A tyrosine at the end of a short helical stretch marks the binding site on the target, a hydrolase, and is joined there by several loops and many charged side chains. The binder is a 66-residue minibinder with an N-terminal loop followed by four helices. All structures and binding effects described here are computed predictions rather than measurements.

Target sequence: MSSYDAVIFDNDGVLTQLTAGELVEEAVRETLAAVGVDSPRERDVEALYGHDPAAVREVCEAYDLDPESVWRLRERKASRAQQAAMRAGDKPLYEDVTAVRSLDAGKGLVSNNQHETVEFVLSHFGLADQFQCCYGREPTLDGVGRMKPEPYYLQRAIEDLGCERALYVGDSECDVRVARRSGIDSAFLRRSHRRDYDLAVDPTYEVESLHALVDRVSE

Starting binder sequence: MKDYYPFDDGLENELSRYASSKGISYNSLRRKLIRDFGLDYDTLYELRKQFSGPFEFREFLEELLR

Modelled complex:
């Protein structure tokens, strides 16, 4: 039926809507306050807001803090804030996620979001029975270094699915690049927030909805 | 305006913040870097790893685009 043995999905902008940036910034400021940094510099906030292990280590060294402990707390607070938003209906599924249920292929989830958050998405929205594996980033600085476009988590998903032909579905250039680095096809999902997004690499498919994606790959 | 958290890679996030701070679009910045300096995504991604953090990378962009 499907052209692919497995279809692997990004989360944010593909399955669930995006996370408000202020949710993560607040989690970062709460993290800094909890570890005793009550008047953080802009660079302290920026280091924990972003995805740079060296920057995190530098800030933690300046305050004589353990970077792995601080980062674990930051990830937990950011995950808990996103979980609260999902419970409140502020980070819902896209309407067209229903199409994923009709897809005749193995299904995986690979996201740069925290693994705890990815697991919550699947359980909270009743999708766990649809997906045979899921990977979000580990709550460690090594996990940050493994984020897309690094192929680490996507290769793990491909191995778990035992597939010969896989498709990765995402909404950003890094999704097309991680698929390329992993030797699999890609579908770029041009959501409304990507209307004017200049994609500098060629995906295998470009679609505007998960309904269109399923139609393209099911025949 | 930075309404959404970028779960994309950190490079895209940092370039978007830089472009916003200069009042130009992300697309304009990306095209300028490619066209004027040959800095495509893969080149920039590996180059970024050589900097200790986002402020140091921002300073590089400031000097490059001066």
């Amino acid at each position: 039926m499907s052209s692919y043995d497995a279809v692997i999905f990004d989360n944010d902008g593909v399955l669930t809507q995006l996370t408000a940036g202020e949710l993560v910034e607040e989690a970062v400021r709460e993290t800094l306050a909890a570890v005793g940094v009550d008047s953080p510099r802009e660079r302290d906030v920026e280091a924990l807001y972003g995805h740079d292990p060296a920057a995190v280590r530098e800030v933690c060294e300046a305050y004589d803090l353990d970077p792995e402990s601080v980062w674990r707390l930051r990830e937990r607070k950011a995950s808990r804030a996103q979980q609260a938003a999902m419970r409140a209906g502020d980070k819902p599924l896209y309407e067209d996620v229903t199409a994923v249920r009709s897809l005749d292929a193995g299904k995986g989830l690979v996201s740069n979001n925290q693994h705890e958050t990815v697991e919550f998405v699947l359980s909270h929205f009743g999708l766990a029975d649809q997906f045979q594996c899921c990977y979000g980033r580990e709550p460690t600085l090594d996990g940050v270094g493994r984020m897309k476009p690094e192929p680490y988590y996507l290769q793990r998903a491909i191995e778990d699915l035992g597939c010969e032909r896989a498709l990765y579905v995402g909404d950003s250039e890094c999704d097309v690049r991680v698929a390329r680095r992993s030797g699999i096809d890609s579908a770029f999902l041009r959501r409304s927030h990507r209307r004017d997004y200049d994609l500098a690499v060629d995906p295998t498919y470009e679609v505007e909805s998960l309904h269109a994606l399923v139609d393209r790959v099911s025949e | 305006m930075k309404d959404y958290y970028p779960f994309d890679d950190g490079l895209e996030n940092e370039l978007s913040r830089y472009a916003s701070s200069k009042g130009i679009s992300y697309n304009s910045l990306r095209r300028k870097l490619i066209r004027d300096f040959g800095l495509d995504y893969d080149t920039l991604y590996e180059l970024r790893k050589q900097f200790s953090g986002p402020f140091e990378f921002r300073e590089f962009l400031e000097e490059l685009l001066r």

In the starting complex, the binder's N-terminal loop lies against that tyrosine, target Y49, and reaches to target N112, while the binder's helices meet mostly charged residues. Each design mutates the running best, which is initially the starting binder.

## Design 1: D8N

Binder D8, in the N-terminal loop, hydrogen-bonds to target S172 and forms a salt bridge with R194, but lies near the like-charged D171. In the D8N variant, the binder's predicted hold on the target is essentially unchanged, and the mutation is not kept. Asparagine retains only the S172 bond, so relief of repulsion may offset the lost salt bridge.

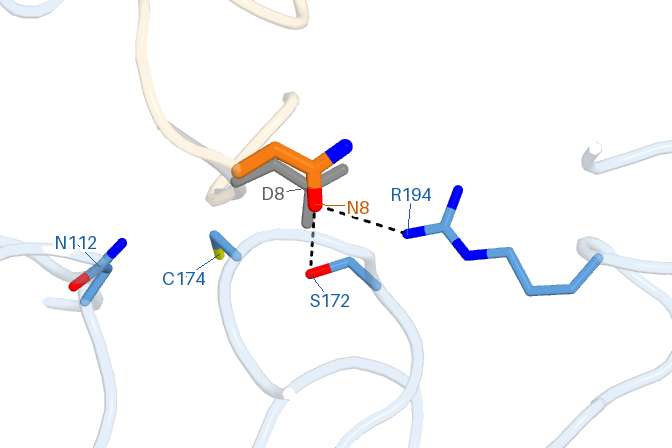
D8N beside target N112, S172, C174 and R194, with the old side chain in gray, the new one in orange and target residues in blue. Only one of the repeated predictions is pictured each time, with dashes for its possible hydrogen bonds; the text follows the consensus of the predictions, so the two can differ.

## Design 2: R48G

Binder R48, in helix 3, forms a salt bridge with target D52. Relative to the running best, R48G is predicted to strongly disfavor complex formation. The variant cannot be placed reliably on the target, so its contacts are unknown. Glycine removes the side chain and loosens the backbone, which may destabilize the helix.

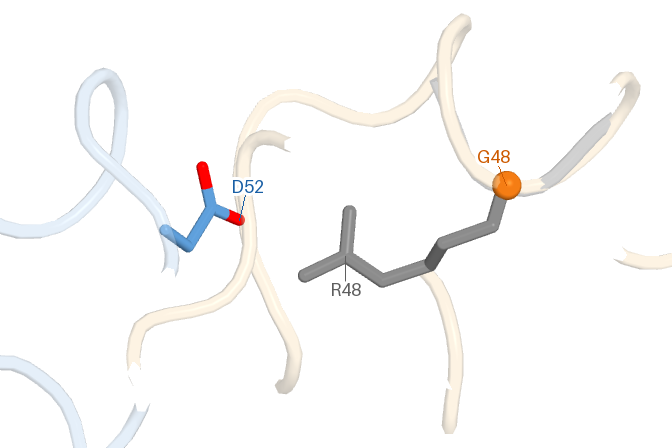
R48G near target D52, with the variant laid onto the earlier pose.

## Design 3: N27Y

Binder N27, in helix 2, hydrogen-bonds to the backbone of target D196 and rests against D198. Introduced into the running best, N27Y produces a loss in predicted binding. Tyrosine lies against target Y197 and D198 without the backbone bond, suggesting that a small polar group suits this target loop better than a ring.

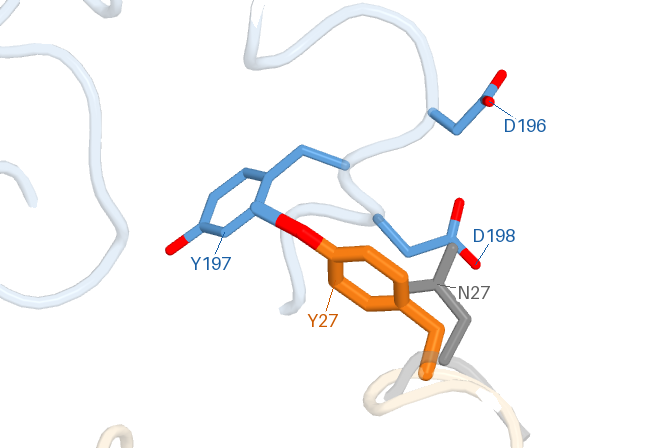
N27Y beside target D196, Y197 and D198.

## Design 4: R48H

This mutation again replaces the binder arginine that pairs with target D52. In the R48H variant, the modelled hold on the target is about the same, and R48 stays. Histidine makes no lasting target contact, although binder Y45 now reaches target R181. The D52 salt bridge thus appears dispensable, which points to helix disruption as the likelier problem with glycine.

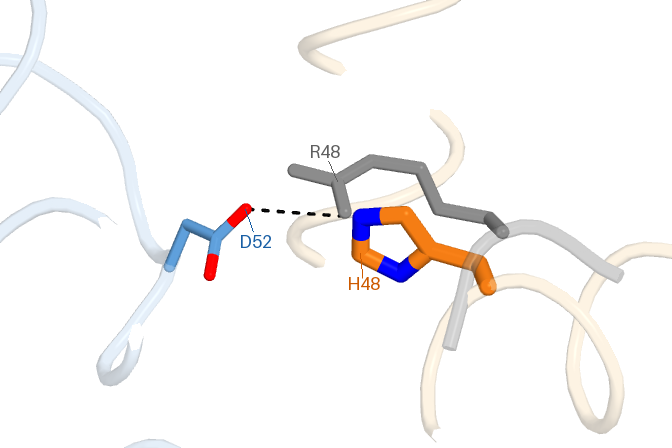
R48H near target D52.

## Design 5: D9I

Binder D9, just before helix 1, sits against target P149. Relative to the running best, D9I is predicted to disfavor complex formation. Isoleucine keeps that contact and adds target M147, so the contacts do not explain the loss.

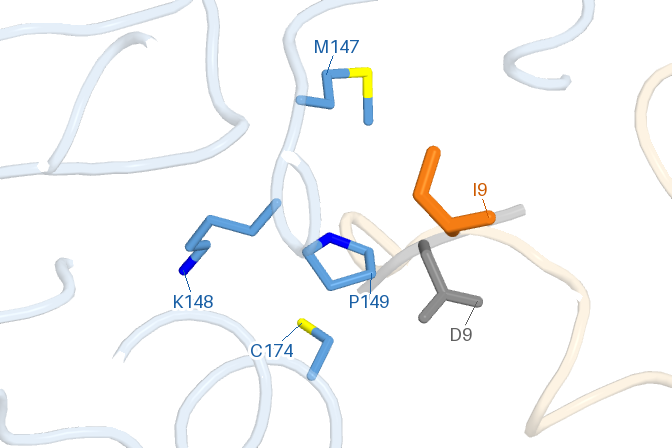
D9I beside target M147, K148, P149 and C174.

## Design 6: Y41F

Binder Y41, in helix 3, lies against target P149, E173 and R177. Introduced into the running best, Y41F produces no net change in computed binding and is not kept. Of those partners, phenylalanine retains only R177, while binder D9 gains contact with target C174. The hydroxyl seems to contribute little overall.

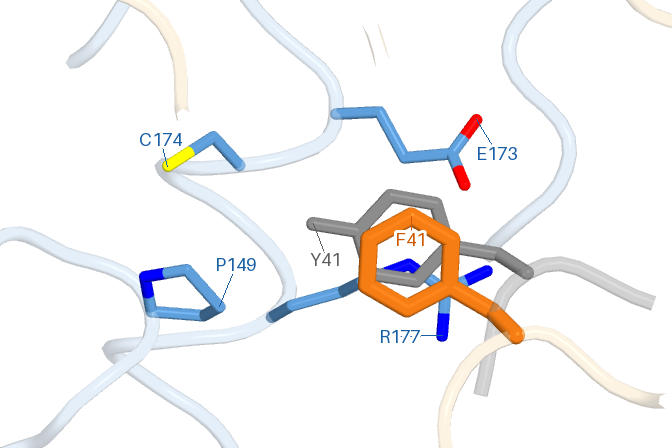
Y41F among target P149, E173, C174 and R177.

## Design 7: D8T

Binder D8 still bonds to target S172 and R194, close to the acidic D171. In the D8T variant, the predicted hold on the target is much stronger, and this design becomes the running best. T8 contacts target C174, and its backbone hydrogen-bonds to N112. Binder R17 also gains a salt bridge with target E25 and contact with Y49. Because asparagine made no difference, charge removal alone is an unlikely explanation; threonine's short, branched shape may seat the loop better.

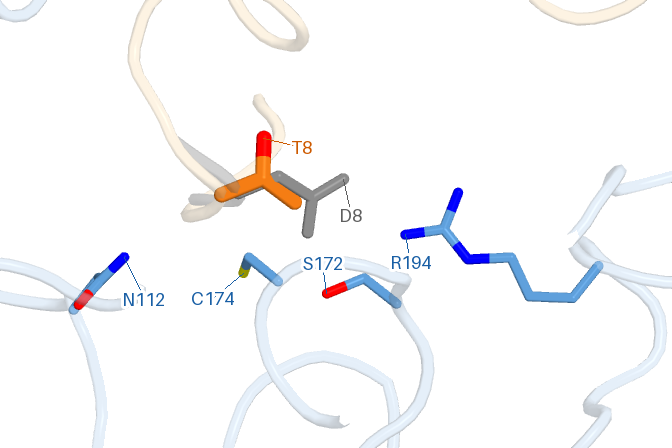
D8T beside target N112, S172, C174 and R194.

## Design 8: F7L

Binder F7 sits among target D12, Q82, N112 and N113, with a backbone hydrogen bond to N112. Relative to the running best, F7L is predicted to strongly disfavor complex formation. Leucine keeps the backbone bond, but its packing extends only to D12 and N113, and binder Y5 loses its bond to the target Y49 backbone. The smaller side chain probably fills this pocket less well than the ring.

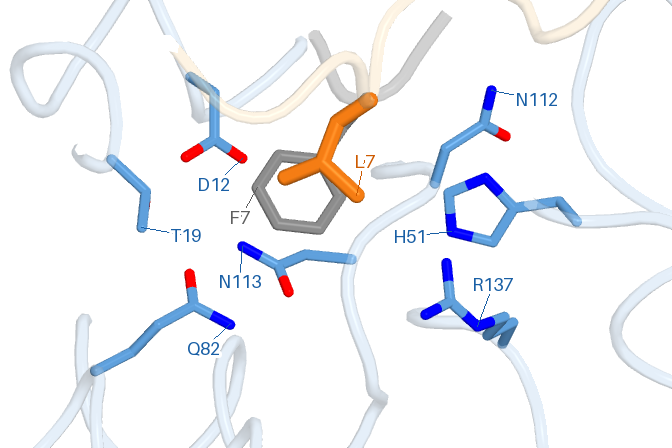
F7L among target D12, Q82, N112, N113 and their neighbors.

## Design 9: Y4K, F7P, N13F and N27D

Binder Y4 touches target L18, F7 occupies the pocket by target N112, N13 in helix 1 meets target H51, and N27 engages target D196 and Y197. Introduced together, these mutations produce a large loss in predicted binding.

The pose shifts, with binder K4 forming a backbone bond to target G21, P7 meeting target Y49, and F13 covering target Y49 and G50. Binder D27 ends up near the like-charged target D198. That repulsion and the loss of the F7 ring are plausible causes, but neither is isolated here.

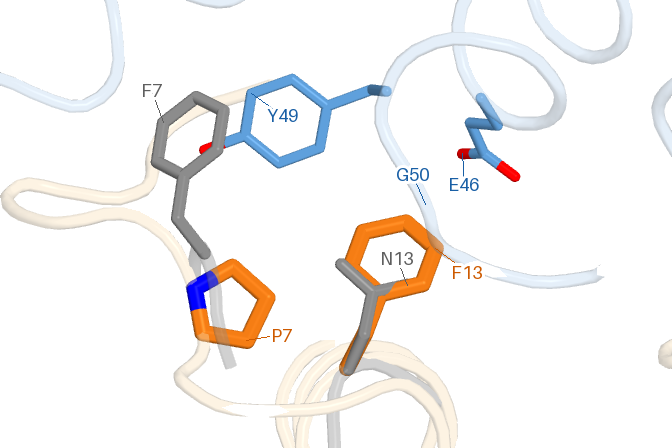
F7P and N13F near target E46, Y49 and G50, with the old binder laid onto the new pose.

## Design 10: Y4K

Binder Y4, which rests against target L18, is now mutated alone. In the Y4K variant, the predicted hold on the target is stronger, and Y4K joins D8T in the running best. Lysine itself has no persistent partner, but the pose shifts. Binder M1 reaches target Y49, binder P6 takes over target L18, and binder N27 bonds to the target D198 backbone, while backbone bonds to target T19 and G21 are lost. The gain probably comes from this rearrangement.

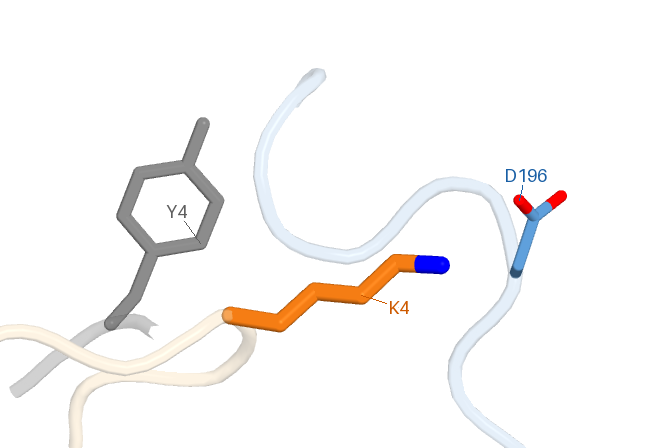
Y4K shown with target D196, with the old binder laid onto the new pose.

## Design 11: D42E

Binder D42, in helix 3, lies against target R177 and forms salt bridges with R177 and R181. Relative to the running best, D42E is predicted to disfavor complex formation. Glutamate makes the same contacts, so the local chemistry does not explain the result. Farther away, binder M1 leaves target Y49, which may contribute.

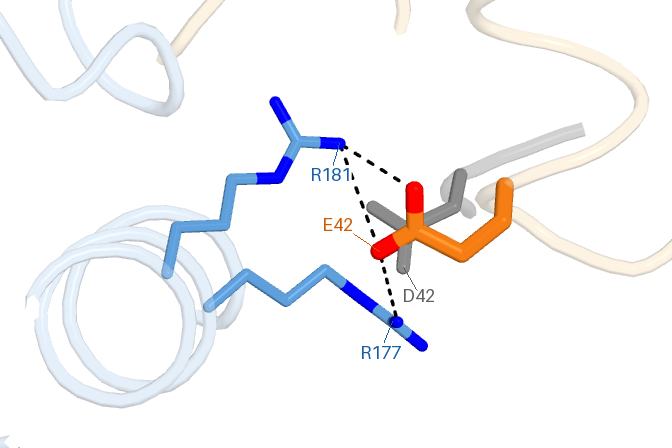
D42E beside target R177 and R181.

## Design 12: D3L

In the current pose, binder D3 has no stable contact with the target. Introduced into the running best, D3L produces a loss in modelled binding. The pose shifts again, restoring backbone bonds from binder L3 to target G21 and from binder Y5 to target T19. The contacts that binder M1, P6 and N27 gained with Y4K disappear, suggesting a return toward the earlier, less favorable arrangement.

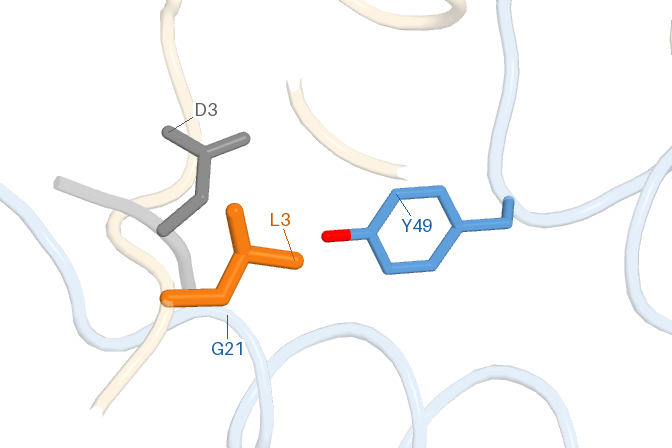
D3L near target G21 and Y49, with the old binder laid onto the new pose.

## Design 13: F7Y, R30K, P54E and F55L

Since Y4K, binder F7 lies against target S172, R194 and Y197. Binder R30, in helix 2, pairs with target E173. In helix 4, P54 grazes target D52 and A55, and F55 rests on target R43 and E46. In the combined variant, the predicted hold on the target is much weaker.

Binder Y7 enters the pocket by target D12 and hydrogen-bonds to Q82 and Q114, and binder K30 keeps the salt bridge. Binder E54 only brushes the like-charged target D52, and L55 has no lasting contact. Poorer anchoring of helix 4 may outweigh the new bonds, although the mutations' effects cannot be separated.

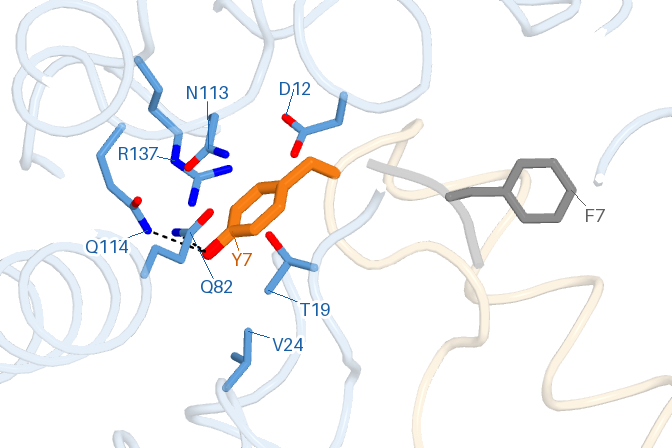
F7Y among target D12, T19, V24, Q82, N113 and Q114, with the old binder laid onto the new pose.

## Design 14: D9W

Binder D9 now touches target C174. Relative to the running best, D9W is predicted to leave complex formation largely unaffected, and D9 stays. Tryptophan reaches target D12, H51, N112, N113 and M147, while binder M1 loses target Y49. As with isoleucine, added contact brings no computed gain, perhaps because fitting a hydrophobic side chain here strains the loop.

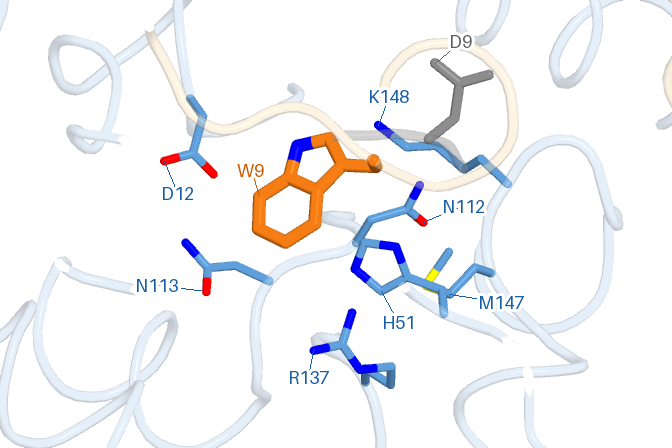
D9W among target D12, H51, N112, N113 and M147.

## Design 15: P6I, N13F, D42E and P54Q

Binder P6 touches target L18 and bonds through its backbone to R194, and binder N13 grazes target Y49. Binder D42 pairs with target R177 and R181, and binder P54 skims target D52 and A55. Introduced together, these mutations produce a gain in predicted binding, and all are carried into the running best.

Binder I6 makes a backbone bond with target T19 and nestles among T19, G21, V24 and Y49. Binder F13 covers target Y49 and G50, binder Q54 hydrogen-bonds to target D52, and binder E42 keeps the salt bridge to target R181. Hydrophobic burial around Y49 and polar bonding to D52 may both help, but this design alone cannot assign the credit.

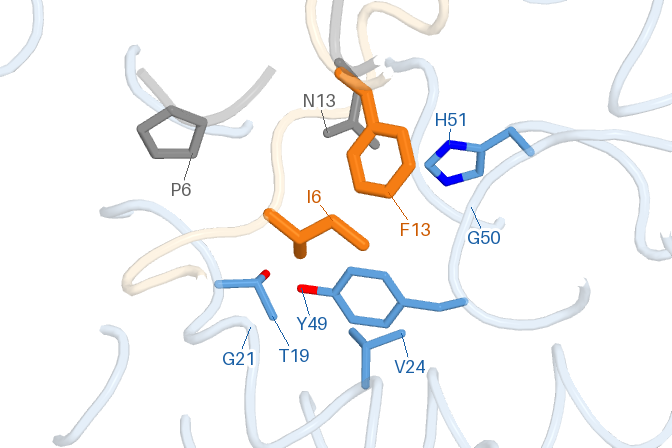
P6I and N13F near target T19, G21, V24, Y49, G50 and H51, with the old binder laid onto the new pose.

## Design 16: E62K

Binder E62, in helix 4, has no regular partner on the target. In the E62K variant, the predicted hold is about the same, and E62 stays. Lysine also stays clear of the target, which probably explains why the charge reversal is tolerated.

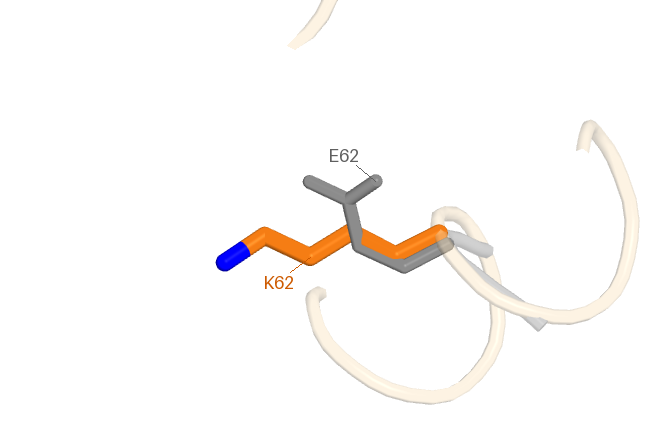
E62K, with no target residue close enough to be drawn.

## Design 17: F55M

Binder F55 lies across target R43, E46 and A47. Relative to the running best, F55M is predicted to disfavor complex formation. Methionine only brushes R43, and binder M1 loses target E25, V45 and E46. A flat ring likely covers the nonpolar parts of this target helix better than a flexible chain, consistent with leucine's lack of contact earlier.

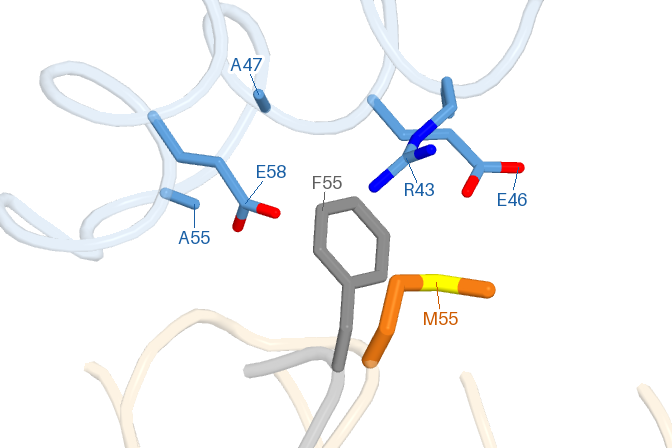
F55M near target R43, E46, A47, A55 and E58.

## Design 18: Q54P

This mutation restores the starting proline in place of binder Q54, which bonds to target D52 through its side chain and backbone. Introduced into the running best, Q54P produces a loss in predicted binding. Proline touches target D52 and A55 but cannot donate a hydrogen bond. The reversion isolates a contribution from Q54, probably through its bonds to D52.

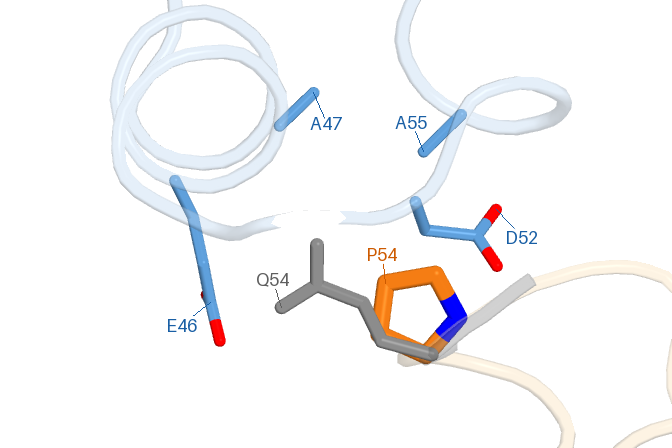
Q54P beside target E46, A47, D52 and A55.

## The resulting binder and the target's preferences

Design 15 is the overall best. It carries Y4K, P6I, D8T, N13F, D42E and P54Q, and is predicted to bind far better than the starting binder, with a confidently modelled interface.

Final binder sequence: MKDKYIFTDGLEFELSRYASSKGISYNSLRRKLIRDFGLDYETLYELRKQFSGQFEFREFLEELLR

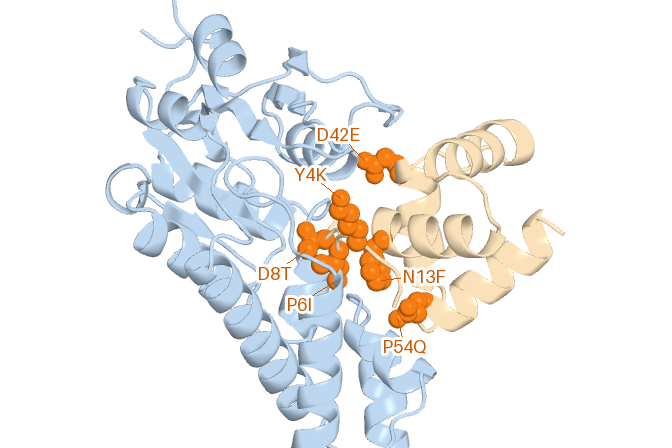
The whole final complex, with the target in pale blue, the binder in pale orange and side chains that differ from the start as orange spheres.

In the binder's N-terminal loop, the predictions favor threonine at position 8, beside target H51 and N112, and lysine over tyrosine at position 4, apparently for its effect on the pose. They favor phenylalanine at position 7, although its partners change with the pose and only leucine is tested alone. Hydrophobic I6 and F13 surround target Y49, but their support comes only from a combined design.

On the binder's helices, the predictions favor a small hydrogen-bonding residue at 27 for the backbone of target D196 and D198, a hydrogen-bond donor at 54 for target D52, and an aromatic ring at 55 for target R43, E46 and A47. Binder Y41 and Y45 cover target P149, and binder R17, R30, R31 and K49 pair with target E46, E173, D198 and E150, respectively. An acidic residue at 42 faces target R181, though glutamate on its own fares worse than aspartate.

The predictions argue against glycine at binder position 48, proline at 54, tyrosine at 27, leucine at 3, isoleucine at 9, and loss of the ring at 7 or 55. They do not reward added contact as such, so each mutation is best judged together with its effect on how the N-terminal loop sits.